Edits to an antibody Fv against a BON domain-containing protein

The target is a bacterial BON domain-containing protein: MDQKENQTDLKITQQIRQSVMADGSLSFTAKNVKIITAGGKVTLRGPVKTDAERSAIEAAARKVAGVSQVDNQIEVKK

The starting Fv is: VH: QVQLKQSGPGLVQPSQSLSITCTVSGFSLTKHQMHWVRQSPGKGLEWLGVIDNIGDTEYNTPFTSRLSINKDNSKSQVFFKMNSLQSNDTAIYYCARDDNLGEIGLDYWGQGTLVTVSA VL: DILLTQSPVILSVSPGERVSFSCRASQSLEDNLHWYQQRTNGSPRLLIKYSSDSVDGIPSRFSGSGSGTDFTLSINSVESEDIADYYCQQIYEVPFTFGAGTKLELK

Folding the sequences together gives this model.
């Protein structure tokens, strides 16, 4: 699944990424999570180290204007 | 326009330290991660470490004891320092930034700094 | 550390041919795999993100596919400027390791 070229969706993805990168509690692995927005639905994929990181990334996505749904596919891996 | 310019080539004696400055333009260090990668005939491309947008660092394990990455956001400079160089540290050293989506896709690279450690 | 094995070591082709580069990972990466081109005396150039995602400014003849442990970079019609080394990099976990590369040369 890849990020589509819709400009509104791309801006949502960028805003989520910026919020994730600003979070000093997230590991470098968590900052590398893939973020895909299609029609306001955000899909989150990739590994993180803790449930707290998984939850923090979802929360960051839900705060962005234009997000209608978050499909959190992040896996927690030690 | 995005540019990463590295300090010039270096000849280093064994056991000495290497310092490279990566001066960036066209973007802010507060919004991008800066990675360091070296390339040698023996080991190819080797990821060394990163300094993120807020100044936190992560280093490849073999380098943890002798590598330090720092930056000065106001001067748009990233500083790479590696101690205790030996002949197998001879390589081209690169700085690179993450891409415009803030993902770890290194979309702009410095020109490289050839570092030769005399035998 | 995650090992990336690229094959073949060298690809020799004629202009206009389709070529494919292989990268295999020692564990599943999902789609956390990037491709780079490096021309002689140049710095690496990002070609493909996340196995198959396009990068601005990269010719459409470059495409990527795969997930898990097996990944492919393809050039559907090789041009002379495509002579270079090609590398995969995993971004699944630190350290973000690279493959050893595949050299593309013209016959």
């Amino acid at each position: 699944m890849d990020q589509k070229e819709n400009q509104t969706d791309l801006k949502i993805t960028q805003q989520i990424r910026q919020s994730v990168m600003a979070d000093g509690s997230l590991s470098f692995t968590a900052k590398n999570v893939k973020i895909i927005t299609a029609g306001g639905k955000v899909t989150l994929r990739g590994p993180v180290k803790t449930d707290a990181e998984r939850s923090a990334i979802e929360a960051a996505a839900r705060k962005v204007a234009g997000v209608s749904q978050v499909d959190n596919q992040i896996e927690v891996k030690k | 326009q995005v540019q990463l310019k590295q300090s010039g080539p270096g000849l280093v004696q064994p056991s000495q330290s290497l310092s490279i400055t990566c001066t960036v333009s066209g973007f802010s260090l507060t919004k991008h991660q800066m990675h360091w990668v070296r390339q040698s005939p023996g080991k190819g491309l080797e990821w060394l470490g990163v300094i993120d947008n807020i100044g936190d660092t992560e280093y490849n394990t073999p380098f943890t004891s002798r590598l330090s990455i720092n930056k000065d956001n106001s001067k748009s400079q990233v500083f790479f320092k590696m101690n205790s160089l030996q002949s197998n540290d001879t390589a081209i050293y690169y700085c690179a930034r993450d891409d415009n989506l803030g993902e770890i896709g290194l979309d702009y690279w410095g020109q490289g700094t050839l570092v030769t450690v005399s035998a | 550390d995650i090992l990336l094995t690229q094959s073949p070591v060298i690809l020799s082709v004629s202009p206009g041919e389709r070529v494919s580069f292989s990268c295999r990972a020692s564990q599943s990466l999902e789609d956390n795999l990037h491709w780079y081109q490096q021309r002689t005396n140049g710095s690496p150039r990002l070609l493909i993100k996340y196995s198959s995602d396009s990068v601005d400014g990269i010719p459409s003849r470059f495409s990527g596919s795969g997930s898990g442990t097996d990944f492919t970079l393809s050039i559907n019609s090789v041009e002379s400027e495509d002579i270079a080394d090609y590398y995969c990099q995993q971004i699944y976990e630190v350290p973000f390791t690279f493959g050893a590369g595949t050299k593309l040369e013209l016959k």

All structures and outcomes here are computed predictions rather than measurements, and real binding may differ.

Round 1. Judged against the starting design, our reference, the VH E103->D variant's predicted hold on the target is neither firmer nor looser. In CDR-H3, VH E103 (numbering is sequential along each chain) lies against target R17 and forms a salt bridge with it. Aspartate keeps the charge but is one carbon shorter, and only grazes target R17 and K34. The bridge apparently adds little, as is common when water competes for exposed charges. An edit is kept only if it improves on the reference, so this one is dropped.

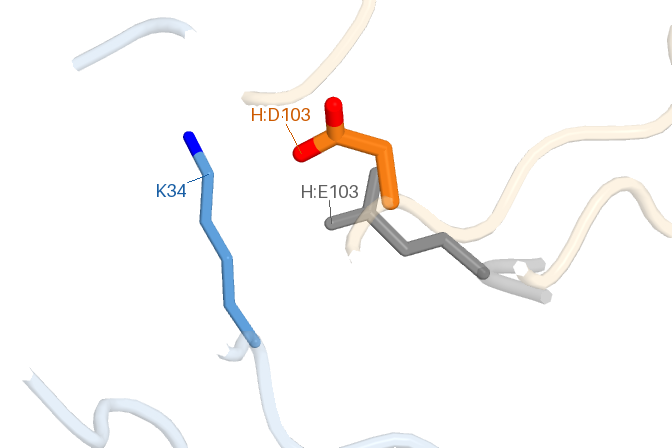
VH E103->D near target K34, with the old binder laid onto the new pose, the old side chain gray, the new one orange and the target's residues blue. Each close-up shows one of several predicted models, with close polar atoms joined by dashes; the text goes by what most predictions agree on, which may be fewer bonds.

Round 2. Let's talk about VH L101->G. It doesn't change predicted binding. This CDR-H3 leucine rests on target Q14 while its backbone hydrogen-bonds to target R17. Glycine keeps no lasting contact, but VL Y92 settles against target K77, which may offset the loss.

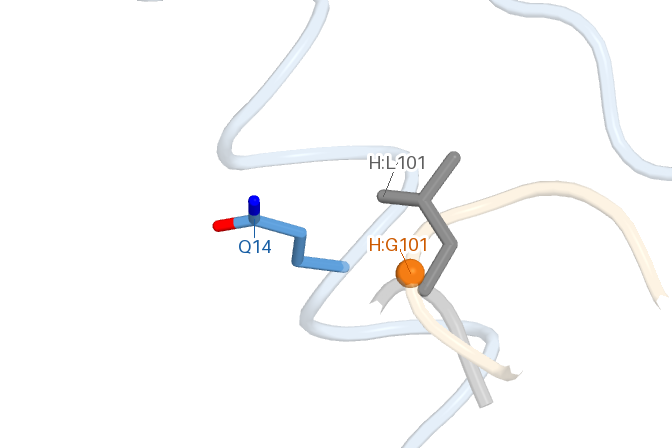
VH L101->G beside target Q14.

Round 3. For modelled binding, VH D52->W with VH G102->E is very harmful. In the reference, VH D52 in CDR-H2 sits against target F28 and pairs with target K31, while VH G102 skims target R17 and M21. The variant cannot be placed reliably, so it offers no new contacts to read. A lost charge pair and crowding by larger side chains are both plausible causes, and neither edit can be singled out.

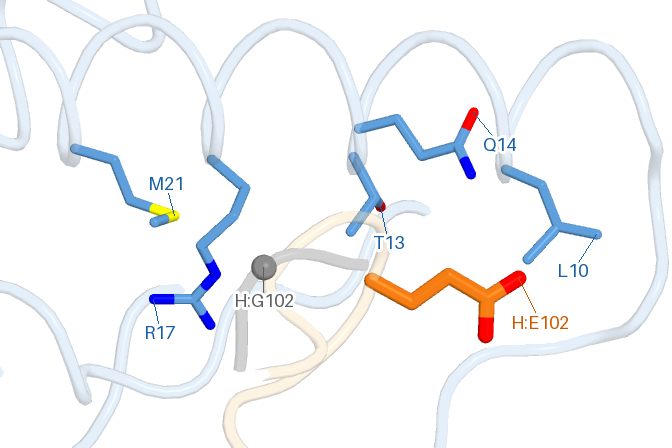
VH G102->E among target L10, T13, Q14, R17 and M21, with the variant laid onto the earlier design's pose.

Round 4. With VH I54->T and VH G102->S, the expected hold on the target matches the reference's. Both original residues make only glancing contact. The threonine's hydroxyl hydrogen-bonds to target K31, the serine bonds to that residue's backbone and meets target M21 and N32, and VH L101 now leans on target R17. New hydrogen bonds may only repay the cost of taking polar groups out of water.

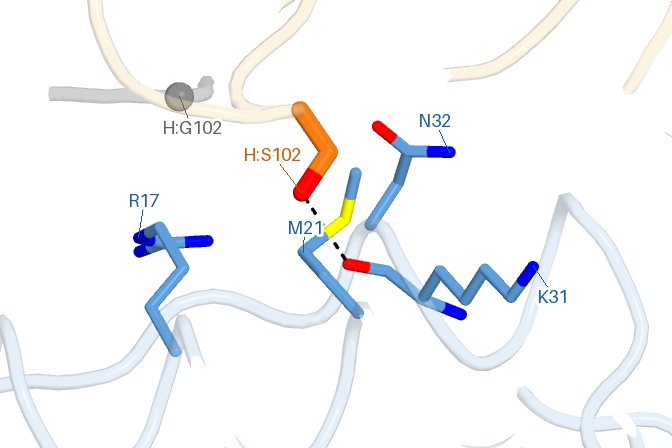
VH G102->S with target R17, M21, K31 and N32, the old binder superposed on the new pose.

Round 5. Consider VL D53->S, in CDR-L2. It leaves computed binding about the same. A salt bridge to target K34 gives way to a hydrogen bond with target D2. The reference also offers that lysine a second acid, VL D31, which may make this one dispensable.

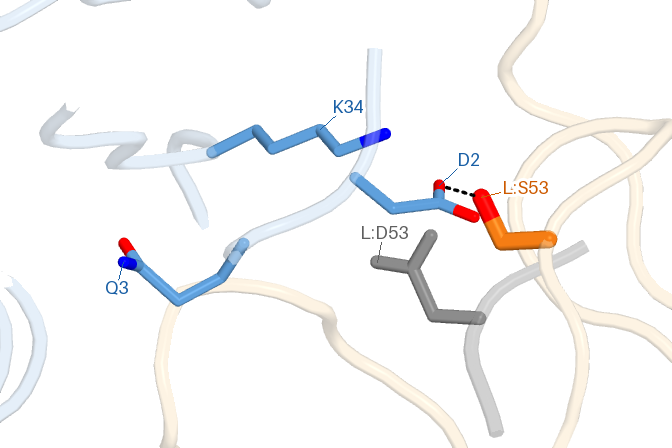
VL D53->S near target D2, Q3 and K34.

Round 6. For predicted binding, VL Y92->W is inconsequential. The CDR-L3 tyrosine brushes target P47 and K77, and the larger indole makes fuller contact with the proline. Meanwhile VH L101 loses its contact with target Q14, so gain and loss may cancel.

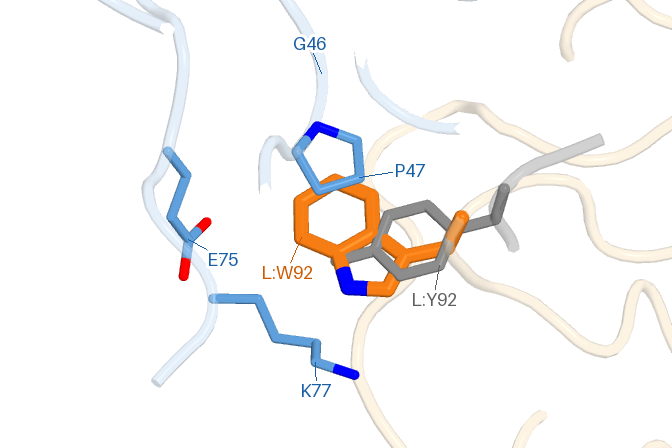
VL Y92->W beside target G46, P47, E75 and K77.

Round 7. Against the reference, the VH Q33->A variant's modelled grip is neither tighter nor weaker. The CDR-H1 glutamine lies against target M21, whereas alanine meets target F28. VH E58 also gains a salt bridge to target K49 as VH E103 loses its own to target R17. This looks like an even exchange of similar contacts.

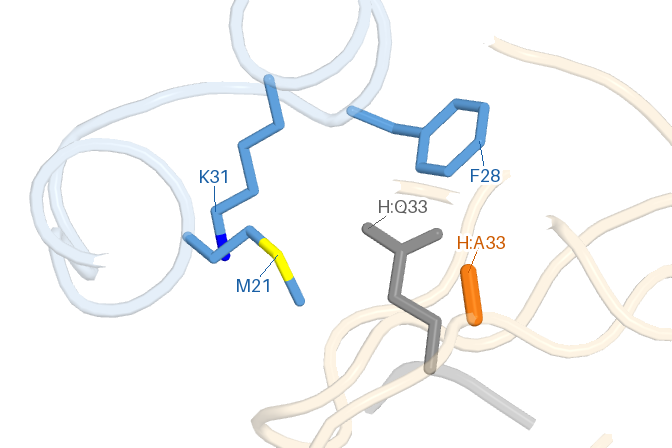
VH Q33->A with target M21, F28 and K31.

Round 8. Let's turn to VL N32->F. It helps predicted binding greatly. The CDR-L1 asparagine has no consistent partner on the target, but phenylalanine lies against target G46. Glycine has no side chain and leaves its backbone open to a flat ring, so the gain plausibly comes from covering that surface. It comes even though VH E103 loses its salt bridge to target R17. This variant becomes the reference.

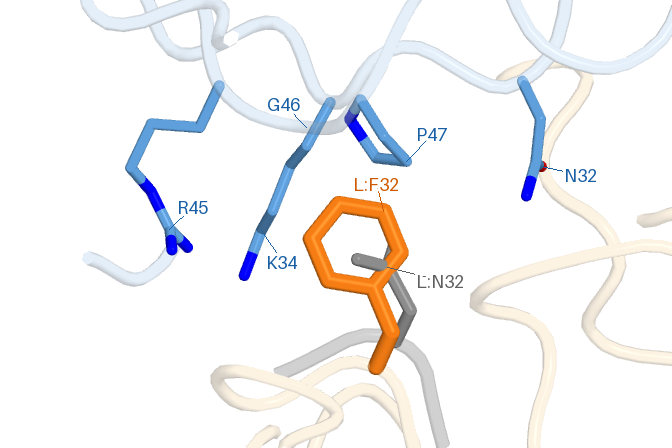
VL N32->F among target N32, K34, R45, G46 and P47.

Round 9. For expected binding, VH V50->Y with VL F32->S is severely damaging. In the reference, VH V50 in CDR-H2 touches target F28 and VL F32 covers target G46. No trustworthy arrangement emerges for the variant. Round 8 suggests that losing the ring is costly, but tyrosine may also crowd target F28, and the two effects cannot be separated.

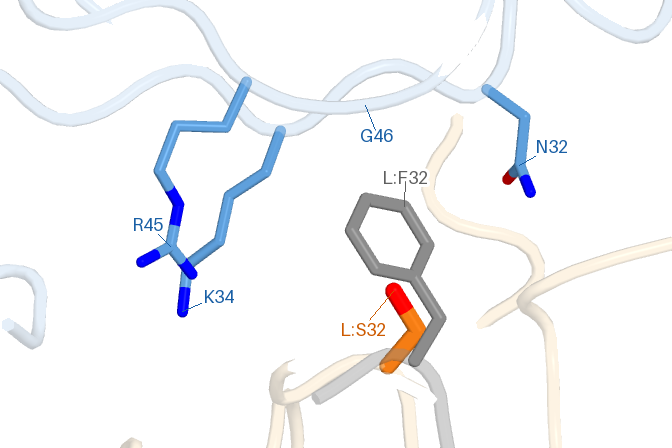
VL F32->S near target N32, K34, R45 and G46.

Round 10. With VH K31->S and VL D53->T, the computed hold is no firmer or looser than the reference's. VH K31 in CDR-H1 only grazes target M21. VL D53 pairs with target K34 but also sits against the like-charged target D2. Neither replacement keeps a stable contact, and removing an attraction along with a repulsion may come out even.

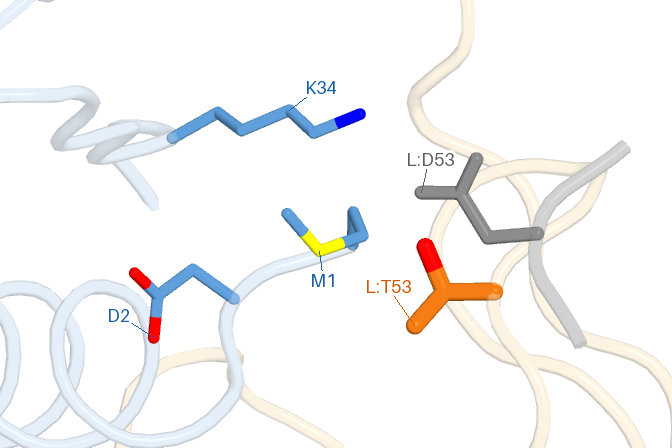
VL D53->T with target M1, D2 and K34.

Round 11. Take VH L101->I with VL S54->L. The pair makes no real difference to predicted binding. Isoleucine lacks the leucine's backbone hydrogen bond to target R17 and just skims target Q14 and Q18, while VH N100 gains contact with target M21. In CDR-L2, the serine's faint touch on target D2 disappears. As in round 2, leucine seems dispensable at VH 101.

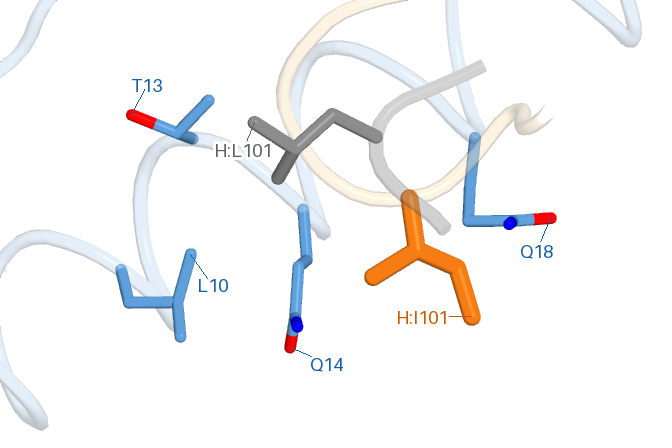
VH L101->I near target L10, T13, Q14 and Q18.

Round 12. For modelled binding, VL D31->Y with VL S52->F is neutral. VL D31 forms salt bridges with target K34 and R45, whereas tyrosine lies against both and hydrogen-bonds to the arginine. VL 52 stays peripheral, grazing target D2 instead of M1. Elsewhere, VH E103 pairs with target K34 and VL Y50 bonds to the backbone of target N32. Lysine and arginine have long carbon stems, which may let a ring stand in for an acid.

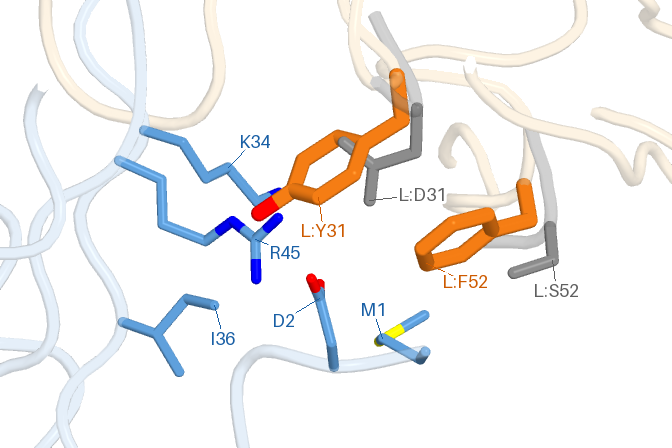
VL D31->Y and VL S52->F with target M1, D2, K34, I36 and R45.

Round 13. Judged against the reference, the variant with VH I54->K and VH G102->V has a firmer predicted hold. Both old residues touch the target only lightly. The lysine now hydrogen-bonds to the backbone of target A22. The valine nestles against L10 and Q14 on the target's helix, and its backbone takes over from VH L101 in bonding to target R17. VH Q33 and VH N100 replace VH N53 against target M21, and VH I104 meets target R17. A better seating along the helix is a plausible cause, though neither edit can claim it alone. Both join VL F32 in the new reference.

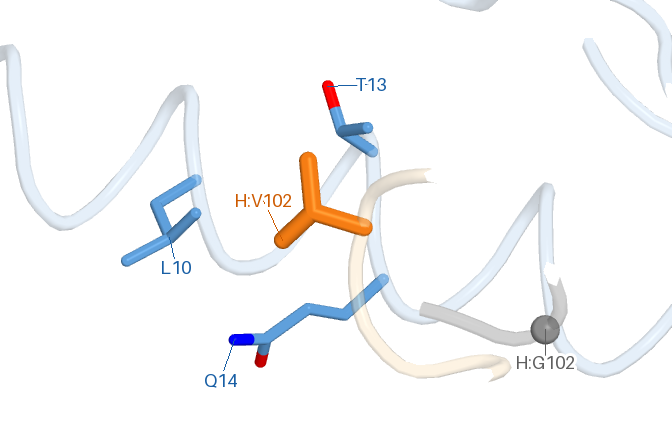
VH G102->V beside target L10, T13 and Q14, with the old binder laid onto the new pose.

Round 14. Let's talk about VH V102->L with VL Y50->I. Together they hurt expected binding. Leucine keeps the valine's contacts and adds target T13. Isoleucine in CDR-L2 still touches target K34 but lacks the tyrosine's hydrogen bond to the backbone of target N32. VH E103 displaces VL D31 as a salt-bridge partner of target K34, and VL F32 loses contact with target R45 and P47. The VL losses look the likelier cause, although the edits are not tested separately.

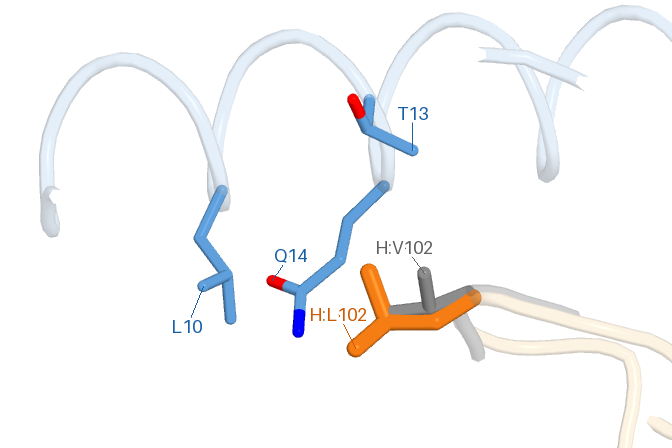
VH V102->L beside target L10, T13 and Q14.

Round 15. For computed binding, VH E58->D is of little consequence. Both acids rest against target F28 from CDR-H2, so this contact apparently does not need glutamate's extra reach.

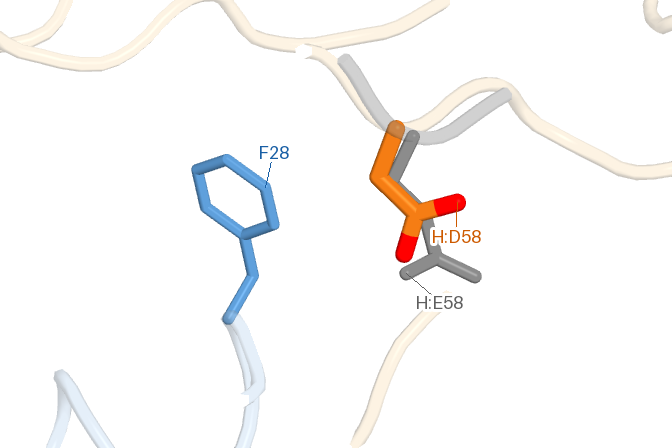
VH E58->D next to target F28.

Round 16. With VL E93->S and VL F96->Q, the predicted grip is about equal to the reference's. These CDR-L3 edits give up faint contacts with target T29 and F28 respectively, while VL 96 still brushes target N32. The backbone of VL V94 also loses its hydrogen bond to target T29, a loss the interface seems able to absorb.

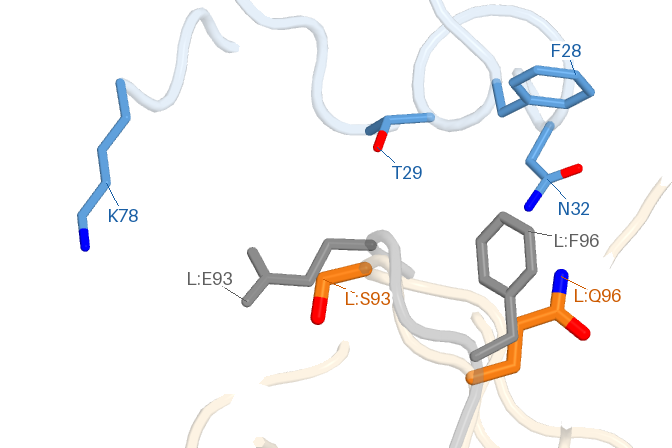
VL F96->Q and VL E93->S with target F28, T29, N32 and K78.

Round 17. Now consider VH N100->M with VL F96->L. The pair weakens modelled binding. Methionine lies against target M21 as asparagine does, and leucine grazes target N32 but no longer F28. VH N53 gains contact with target M21 and bonds to its backbone. However, VL F32 loses contact with target K34, and hydrogen bonds vanish between VL Y50 and target N32 and between VL V94 and target T29. Since round 16 tolerates that last loss, suspicion falls on the disturbance around VL F32 and Y50, echoing round 14.

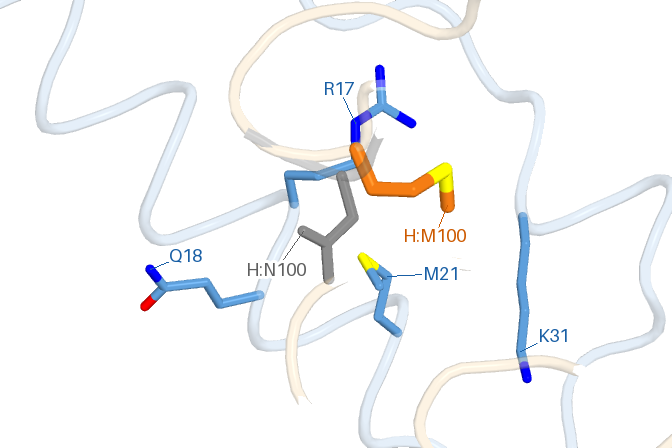
VH N100->M among target R17, Q18, M21 and K31.

Round 18. For predicted binding, VH D56->I is inconsequential. The CDR-H2 aspartate hardly reaches target G24 and F28, while isoleucine sits against both. The contacts do not explain why this added nonpolar contact brings no gain.

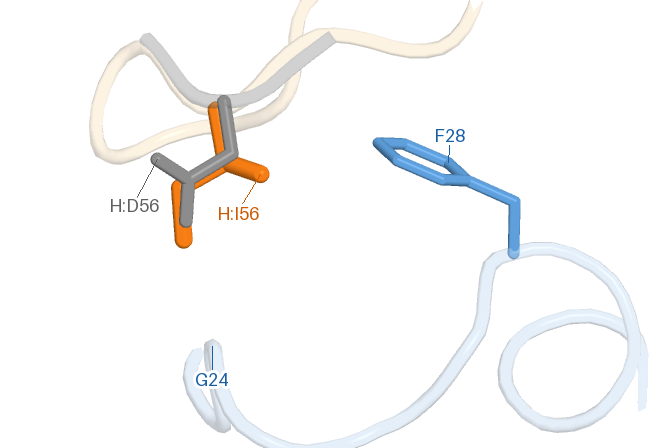
VH D56->I near target G24 and F28.

The best design overall is the reference from round 13. It carries VL N32->F, VH I54->K and VH G102->V, has a confidently modelled interface, and is predicted to bind far better than the starting Fv.

Its sequence is: VH: QVQLKQSGPGLVQPSQSLSITCTVSGFSLTKHQMHWVRQSPGKGLEWLGVIDNKGDTEYNTPFTSRLSINKDNSKSQVFFKMNSLQSNDTAIYYCARDDNLVEIGLDYWGQGTLVTVSA VL: DILLTQSPVILSVSPGERVSFSCRASQSLEDFLHWYQQRTNGSPRLLIKYSSDSVDGIPSRFSGSGSGTDFTLSINSVESEDIADYYCQQIYEVPFTFGAGTKLELK

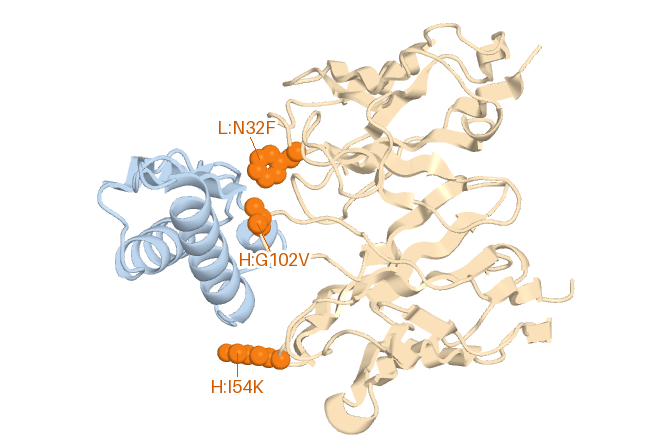
The whole final complex, with the target pale blue, the binder pale orange and the side chains that differ from the start as orange spheres.

So what does this target want? The predictions most clearly favor an aromatic ring at VL 32, where phenylalanine in the final design covers target K34, R45, G46 and P47. Around it, VL Y50 bonds to the backbone of target N32, and acids at VL 30, 31 and 53 meet the target's basic side chains, though the latter two are replaceable. On VH, the predictions favor valine at 102, against target L10 and Q14, together with lysine at 54, reaching the backbone of target A22. VH Q33, N100 and I104 surround target M21, while compact VH V50 and D52 flank target F28, the aspartate also pairing with target K31.

The changes to avoid are all inferred from paired edits: bulky aromatics at VH 50 or 52, an acid at VH 102, losing the ring at VL 32 or VL 50, and combinations such as VH N100->M with VL F96->L that disturb those rings indirectly. Across these rounds, the predictions favor a close fit over target G46 and along the helix, and respond little to an exchanged salt bridge or an extra contact at the edge.